The target is an HNH nuclease domain-containing protein from Aetokthonos hydrillicola, possibly a single domain of it. Its binding site is mostly helical and mixes aromatic, aliphatic and charged side chains.

Target sequence: MSKVRQNYWKLVLEETETRCIYSNLVLTTDNISLDHYLPWSFVAHDLLWNLIPIIPSVNSSKSNNIPSVDKYFHKFIELQHLGLTVSKNKMTDQEWNKYIESYIADLKITDRNNLLDYKILTIAYSNTVLPLVSLAINQGFSGNWYY

Starting minibinder, 83 residues: NEELREEIIKILRIFVDEVVETVISIFKENPDLDEDDKDEVLQAGYSVLFEITLFVMQNVDDKELLQEVFEGRQKLKELDEAN

Here is the predicted structure of the unmutated complex.
């Protein structure tokens, strides 16, 4: 995993207290791993829109499973929205635009400021991720994982 | 339309091969790329192959083509691990 993506989330964690969406334990910059919400074996990329910090032992338990949409999907979006908001406030526009390119491309958001609107971001994630969950399950991935 | 579907499958097979070969050629022709540049090229390759996967799953539903895209992803992973 590139240090660029790790440094993005470490900056976010330094600015605000954040909890692992699965374990509810407090995240620190020294005790995290970046987790693919949709597993790498399905998406085959390490783009930021699909990466969040979690407790490393939770990552082992999650494996290639898809987290329960009902329990975790909105928590995932809330954490992503927090990351986007914090990074926007702490970076220059030039730096921030570089980090968010995958969000714009994959979430189909044409106005970068819409990433900061939680309601718009939720619609965009729902339109992108929920069909992907269905496709992954049809390909044999196990859905509805709970920690 | 099955005739259009078959033509799309043919084009996508060629495109999958071209994506994989392009990434391999960039690494071969530029052996002194730093780790960040190598990662950027790989992420671009992975992303294109994933978009092909999505298009196939949603519009074509051809299992043989999905397997070919998966094999392309694995070739890029082997290149990544070798470098």

Target residues Trp40 to Leu47 lie at the center of the site, joined by Val4 and Arg5, the stretch from Glu95 to Lys108, and Leu132, Leu135 and Gln139. The binder meets this surface with its second and third helices. All structures and binding effects described here are computed, not measured. Each mutant is compared with its parent, the best design up to that point.

Leu54→Tyr/Arg73→Ile is predicted to destabilize the complex severely. In the parent, Leu54 on helix 2 rests against target Leu132, while Arg73 on helix 3 touches target Ala44 and hydrogen-bonds to the backbone of Ser41 and Phe42. The mutant cannot be placed reliably on the target. An isoleucine side chain cannot donate those bonds, and tyrosine may be too bulky.

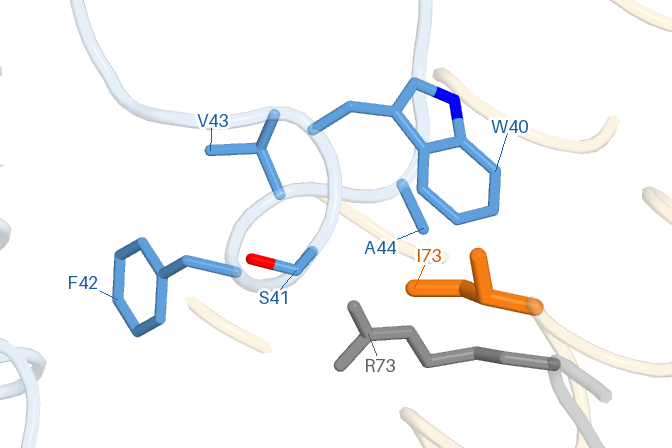
Arg73→Ile beside target Trp40 to Ala44, with the old side chain in gray, the new one in orange and target residues in blue. Dashes in these pictures mark polar contacts in a single prediction; the text goes by what most predictions agree on, which may be fewer bonds.

Met57→Glu/Arg73→Met is predicted to diminish binding sharply, and yields no dependable pose. Binder Met57 normally lies against target Phe42, Leu135 and Gln139, a largely nonpolar patch where a carboxylate is probably costly to bury. Methionine at position 73 also lacks arginine's hydrogen-bond donors.

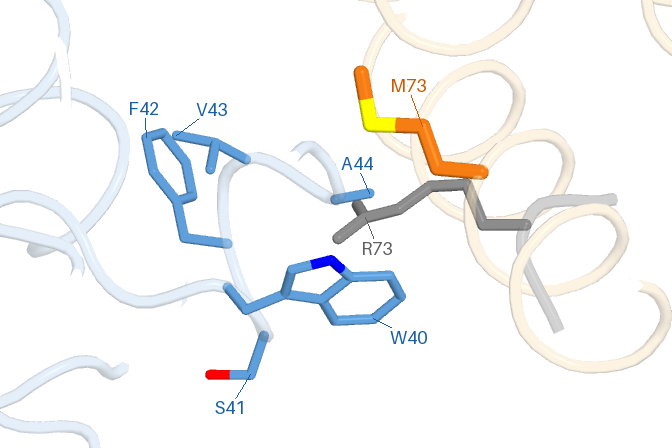
Arg73→Met beside target Trp40 to Ala44.

For Tyr46→Val/Arg73→Ile, the prediction is a large loss of binding. The parent's Tyr46 ring spans target Trp40, Ala44 and His45, a reach that valine is unlikely to match. The mutant's placement is uncertain, and the two mutations cannot be judged separately.

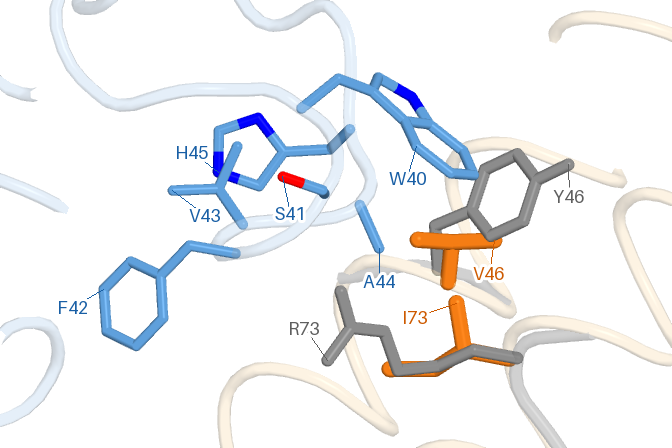
Tyr46→Val/Arg73→Ile laid onto the parent's pose, with target Trp40 to His45.

Gln43→Val/Met57→Gln is predicted to destabilize the complex. Binder Gln43 hydrogen-bonds to target Asp46, including its backbone, which valine's side chain cannot do. Glutamine at position 57 would bring a polar amide toward target Phe42 and Leu135. Either change may matter, but no reliable pose is available to check.

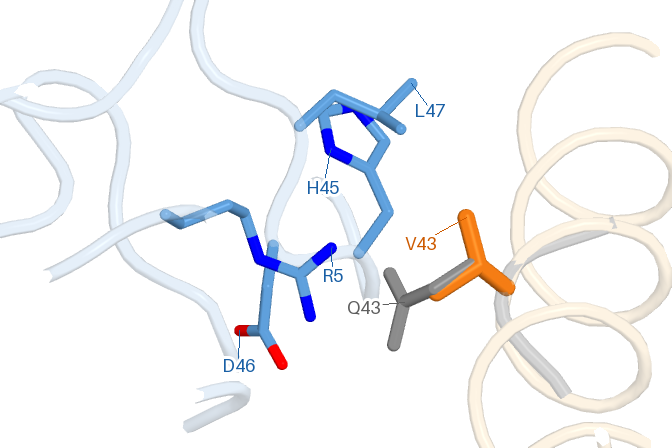
Gln43→Val laid onto the parent's pose, with target Arg5, His45, Asp46 and Leu47.

Phe50→Val/Leu54→Ile greatly diminishes predicted binding and leaves the binder's position unresolved. In the parent, Phe50 covers target Phe42, Val43 and Leu132, sharing the last with binder Leu54. Valine would fill less of this hydrophobic surface, and both new residues are β-branched, which generally suits a helix less well.

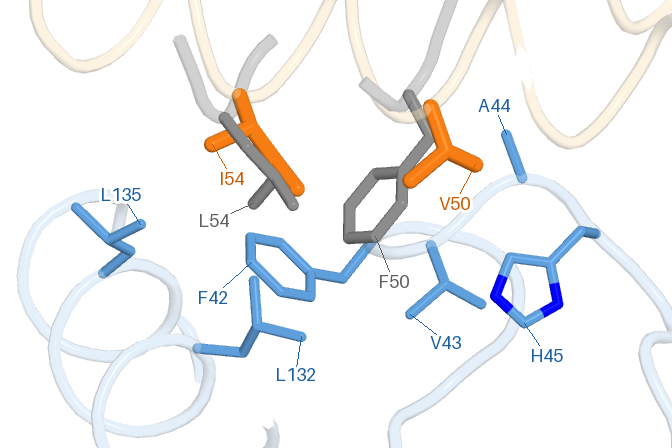
Phe50→Val/Leu54→Ile near target Phe42 to His45, Leu132 and Leu135.

Asp36→Leu/Leu54→Val is predicted to stabilize the complex, and both mutations are carried forward. Binder Asp36 only grazes target Ser2, whereas leucine lies against Val4 and Lys98, and the neighboring binder Asp37 gains a salt bridge to that lysine. Position 54 trades target Leu132 for Leu135, and binder Tyr46 loses target Trp40. The added packing and charge pairing plausibly explain the gain, although neither mutation is tested alone.

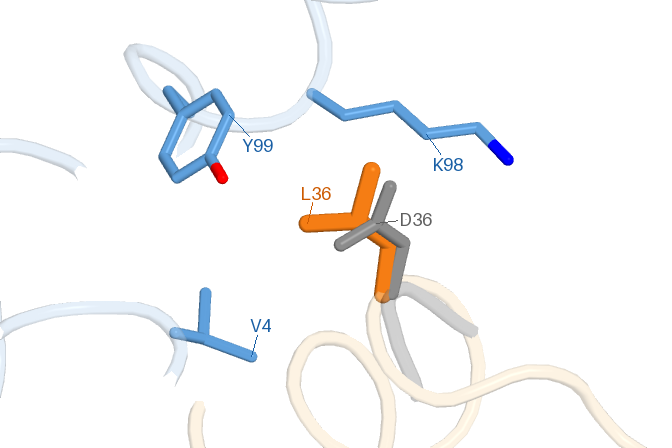
Asp36→Leu with target Val4, Lys98 and Tyr99, the old binder laid onto the new pose.

Asp37→Asn/Arg73→Tyr leaves predicted binding essentially unchanged, so the parent stays. Asn37 replaces the salt bridge to target Lys98 with a hydrogen bond. Arg73 touches only target Ala44 in this parent; tyrosine keeps that contact, adds His45 and hydrogen-bonds to the Val43 backbone. These changes, with gains and losses elsewhere, may cancel out.

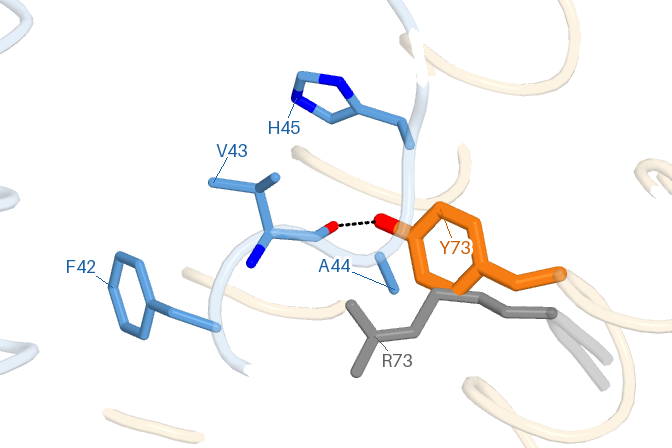
Arg73→Tyr beside target Phe42 to His45.

Phe50→Leu/Val54→Ile is predicted to diminish binding. The parent's Phe50 ring sits against target Phe42, Val43, His45 and Leu132, while leucine merely brushes His45, Trp49 and Asp106. Ile54 reaches target Leu132 and binder Gln43 picks up target Ser102, but these apparently do not compensate for the lost aromatic packing.

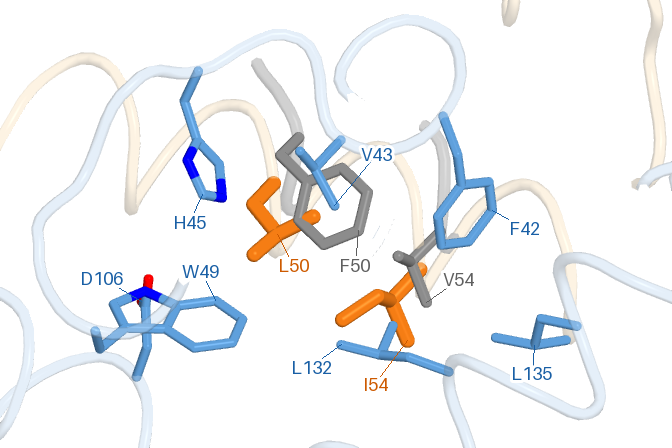
Phe50→Leu/Val54→Ile with target Phe42, Val43, His45, Trp49, Asp106, Leu132 and Leu135.

With Leu36→Phe/Phe70→Leu, the predicted stability of the complex is about the same, and neither mutation is kept. Phe36 adds target Tyr99 to its contacts with Val4 and Lys98, perhaps offset by the loss of binder Asp37's salt bridge. Neither residue at position 70 makes lasting contact with the target here.

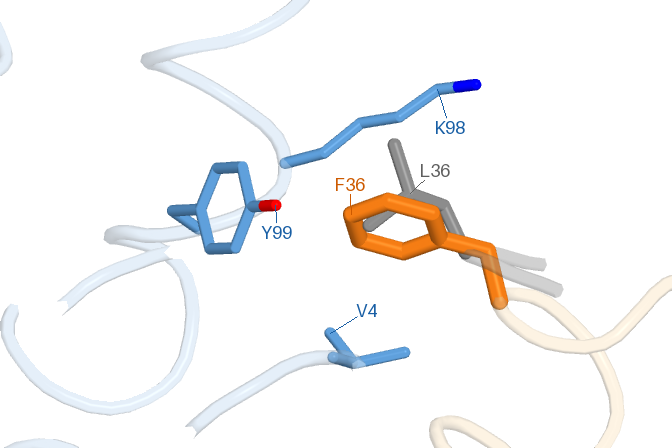
Leu36→Phe beside target Val4, Lys98 and Tyr99.

Phe50→Thr/Glu51→Lys is expected to destabilize the complex greatly, and no trustworthy pose emerges. Binder Glu51 sits near the like-charged target Asp106, so lysine could in principle relieve a repulsion. Any such benefit may be overwhelmed by replacing the Phe50 ring with a small polar side chain.

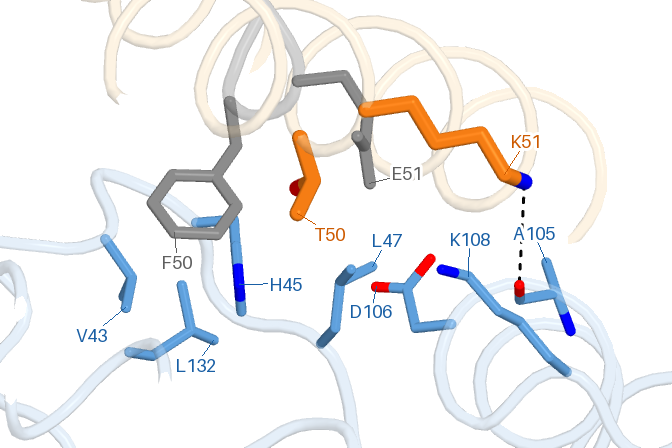
Phe50→Thr/Glu51→Lys with target residues including Val43, His45, Asp106, Lys108 and Leu132.

Tyr46→Trp/Lys77→His is predicted to boost binding strongly, and this mutant becomes the parent. Where Tyr46 touches only target His45, the larger indole meets Arg5, His45, Asp46 and Leu47. Lys77 scarcely reaches target Trp40, but histidine settles against it and hydrogen-bonds to target Asp46. Binder Gln43 also gains hydrogen bonds to the target backbone at Lys98 and Ser102. Fuller coverage of the central loop seems to outweigh the contacts that binder Leu36 and Val54 lose.

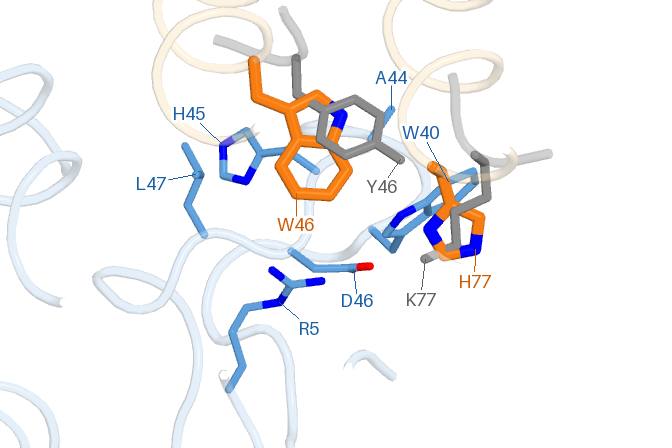
Tyr46→Trp/Lys77→His with target Arg5, Trp40 and Ala44 to Leu47.

Trp46→Tyr/Asp80→Glu markedly destabilizes the modelled complex. Position 46 falls back to touching target His45 alone, and binder Gln43 loses its bonds to the target backbone. Glu80 also gives up Asp80's salt bridge to target Arg5 while staying close to the negative target Asp46, so both mutations may contribute.

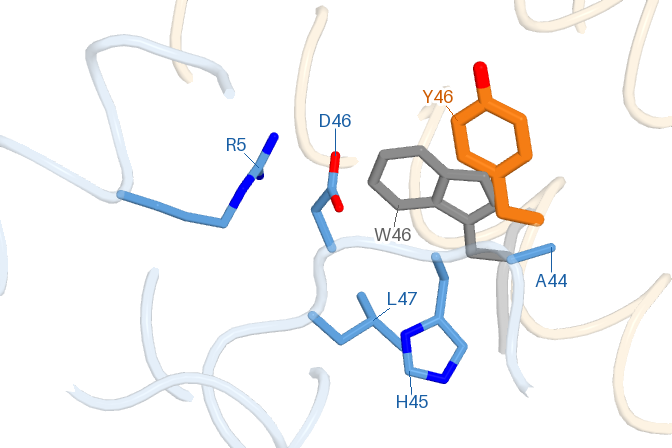
Trp46→Tyr beside target Arg5 and Ala44 to Leu47.

Met57→Arg/Phe70→Met brings a steep drop in predicted binding. Arg57 retains methionine's partners and adds a hydrogen bond to target Gln139, but places a charge on a largely hydrophobic patch. Phe70, which in this parent lies against target Trp40, Ser41 and Ala44, gives way to a methionine that reaches only Ala44. Either cost could be responsible.

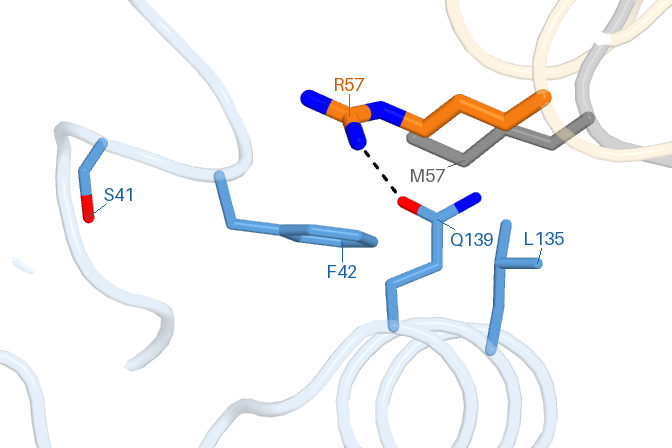
Met57→Arg with target Ser41, Phe42, Leu135 and Gln139.

Lys10→Glu/Trp46→Tyr is predicted to diminish binding greatly. Position 10, on helix 1, has no persistent target contact in either form, whereas tyrosine at position 46 again forfeits target Arg5, Asp46 and Leu47. This points to the missing indole, although an indirect effect of the charge reversal is not excluded.

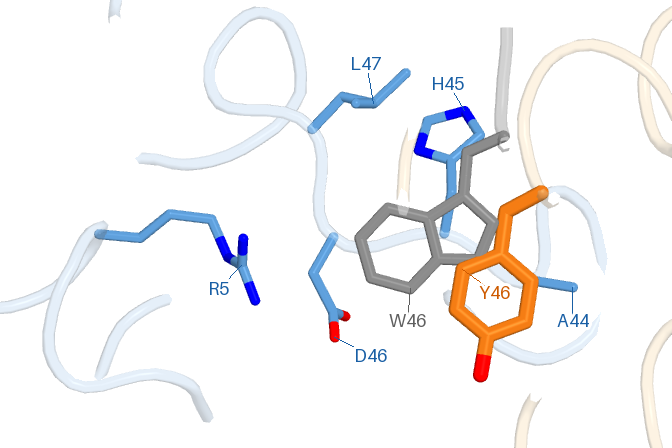
Trp46→Tyr with target Arg5, Ala44, His45, Asp46 and Leu47.

Gln43→His/Met57→Trp is computed to destabilize the complex severely. His43 still touches target Leu47 and Ser102 but lacks glutamine's backbone hydrogen bonds to Lys98 and Ser102. Trp57 keeps methionine's contacts and bonds to target Gln139, yet binder Gln58 loses target Leu135. Lost hydrogen bonds and crowding by the indole are both plausible causes.

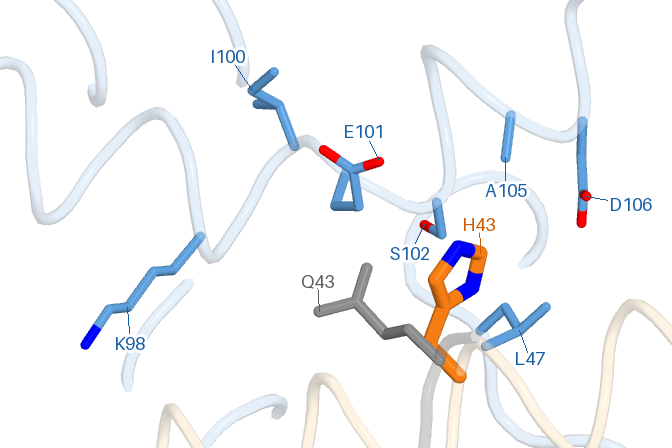
Gln43→His with target residues including Leu47, Lys98, Glu101 and Ser102.

Met57→Arg/Gln74→Met diminishes predicted binding. Arg57 hydrogen-bonds to target Gln139 but no longer touches Phe42, while position 74 contacts target Trp40 as before. Binder Arg73 and His77 lose hydrogen bonds to the target's Phe42 backbone and Asp46, respectively, and binder Gln58 loses target Leu135, suggesting a disturbance beyond the mutated sites.

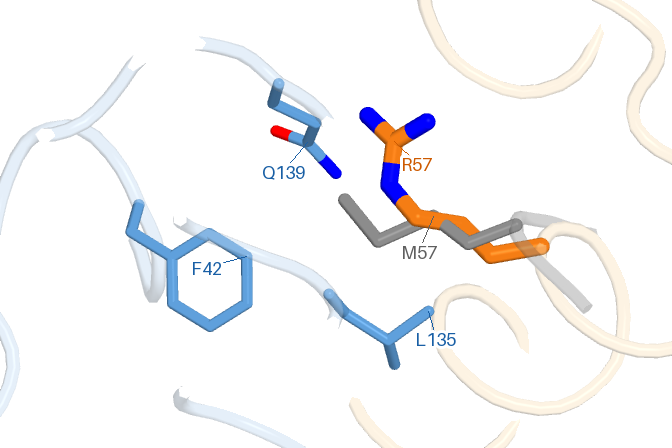
Met57→Arg beside target Phe42, Leu135 and Gln139.

The best design overall carries Asp36→Leu/Tyr46→Trp/Leu54→Val/Lys77→His. It is predicted to bind far better than the starting design, and its interface is modelled with confidence.

Final sequence: NEELREEIIKILRIFVDEVVETVISIFKENPDLDELDKDEVLQAGWSVLFEITVFVMQNVDDKELLQEVFEGRQKLHELDEAN

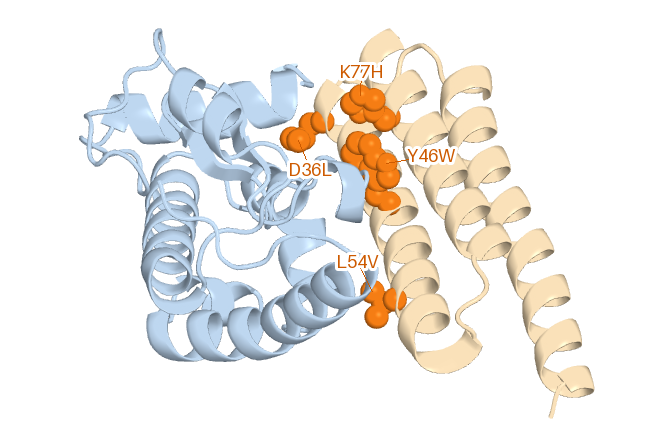
The final complex, with the target in pale blue, the binder in pale orange and the side chains that differ from the start as orange spheres.

The predictions favor a binder that covers the center of the site with large aromatic side chains: Trp46 against target Arg5 and His45 to Leu47, and Phe50 against target Phe42, Val43, His45 and Leu132. Beside them, the flexible, nonpolar Met57 appears to suit target Phe42 and Leu135, while Phe70 and His77 on binder helix 3 meet target Trp40. A hydrophobic residue at binder position 36, leucine or phenylalanine, fits near target Lys98 and Tyr99.

Around this core, the favored designs place polar side chains. Binder Gln43 and Arg73 hydrogen-bond to the target backbone, although tyrosine appears tolerated at position 73, and His77 bonds to target Asp46. Binder Asp37 pairs with target Lys98, Asp39 and Asp80 with target Arg5, and Glu51 with target Lys108. Because all mutations come in pairs, these individual preferences remain inferences. With that caveat, the predictions argue against smaller side chains at binder positions 46 and 50, charged, polar or bulky replacements for Met57, valine or histidine in place of Gln43, and nonpolar residues at position 73.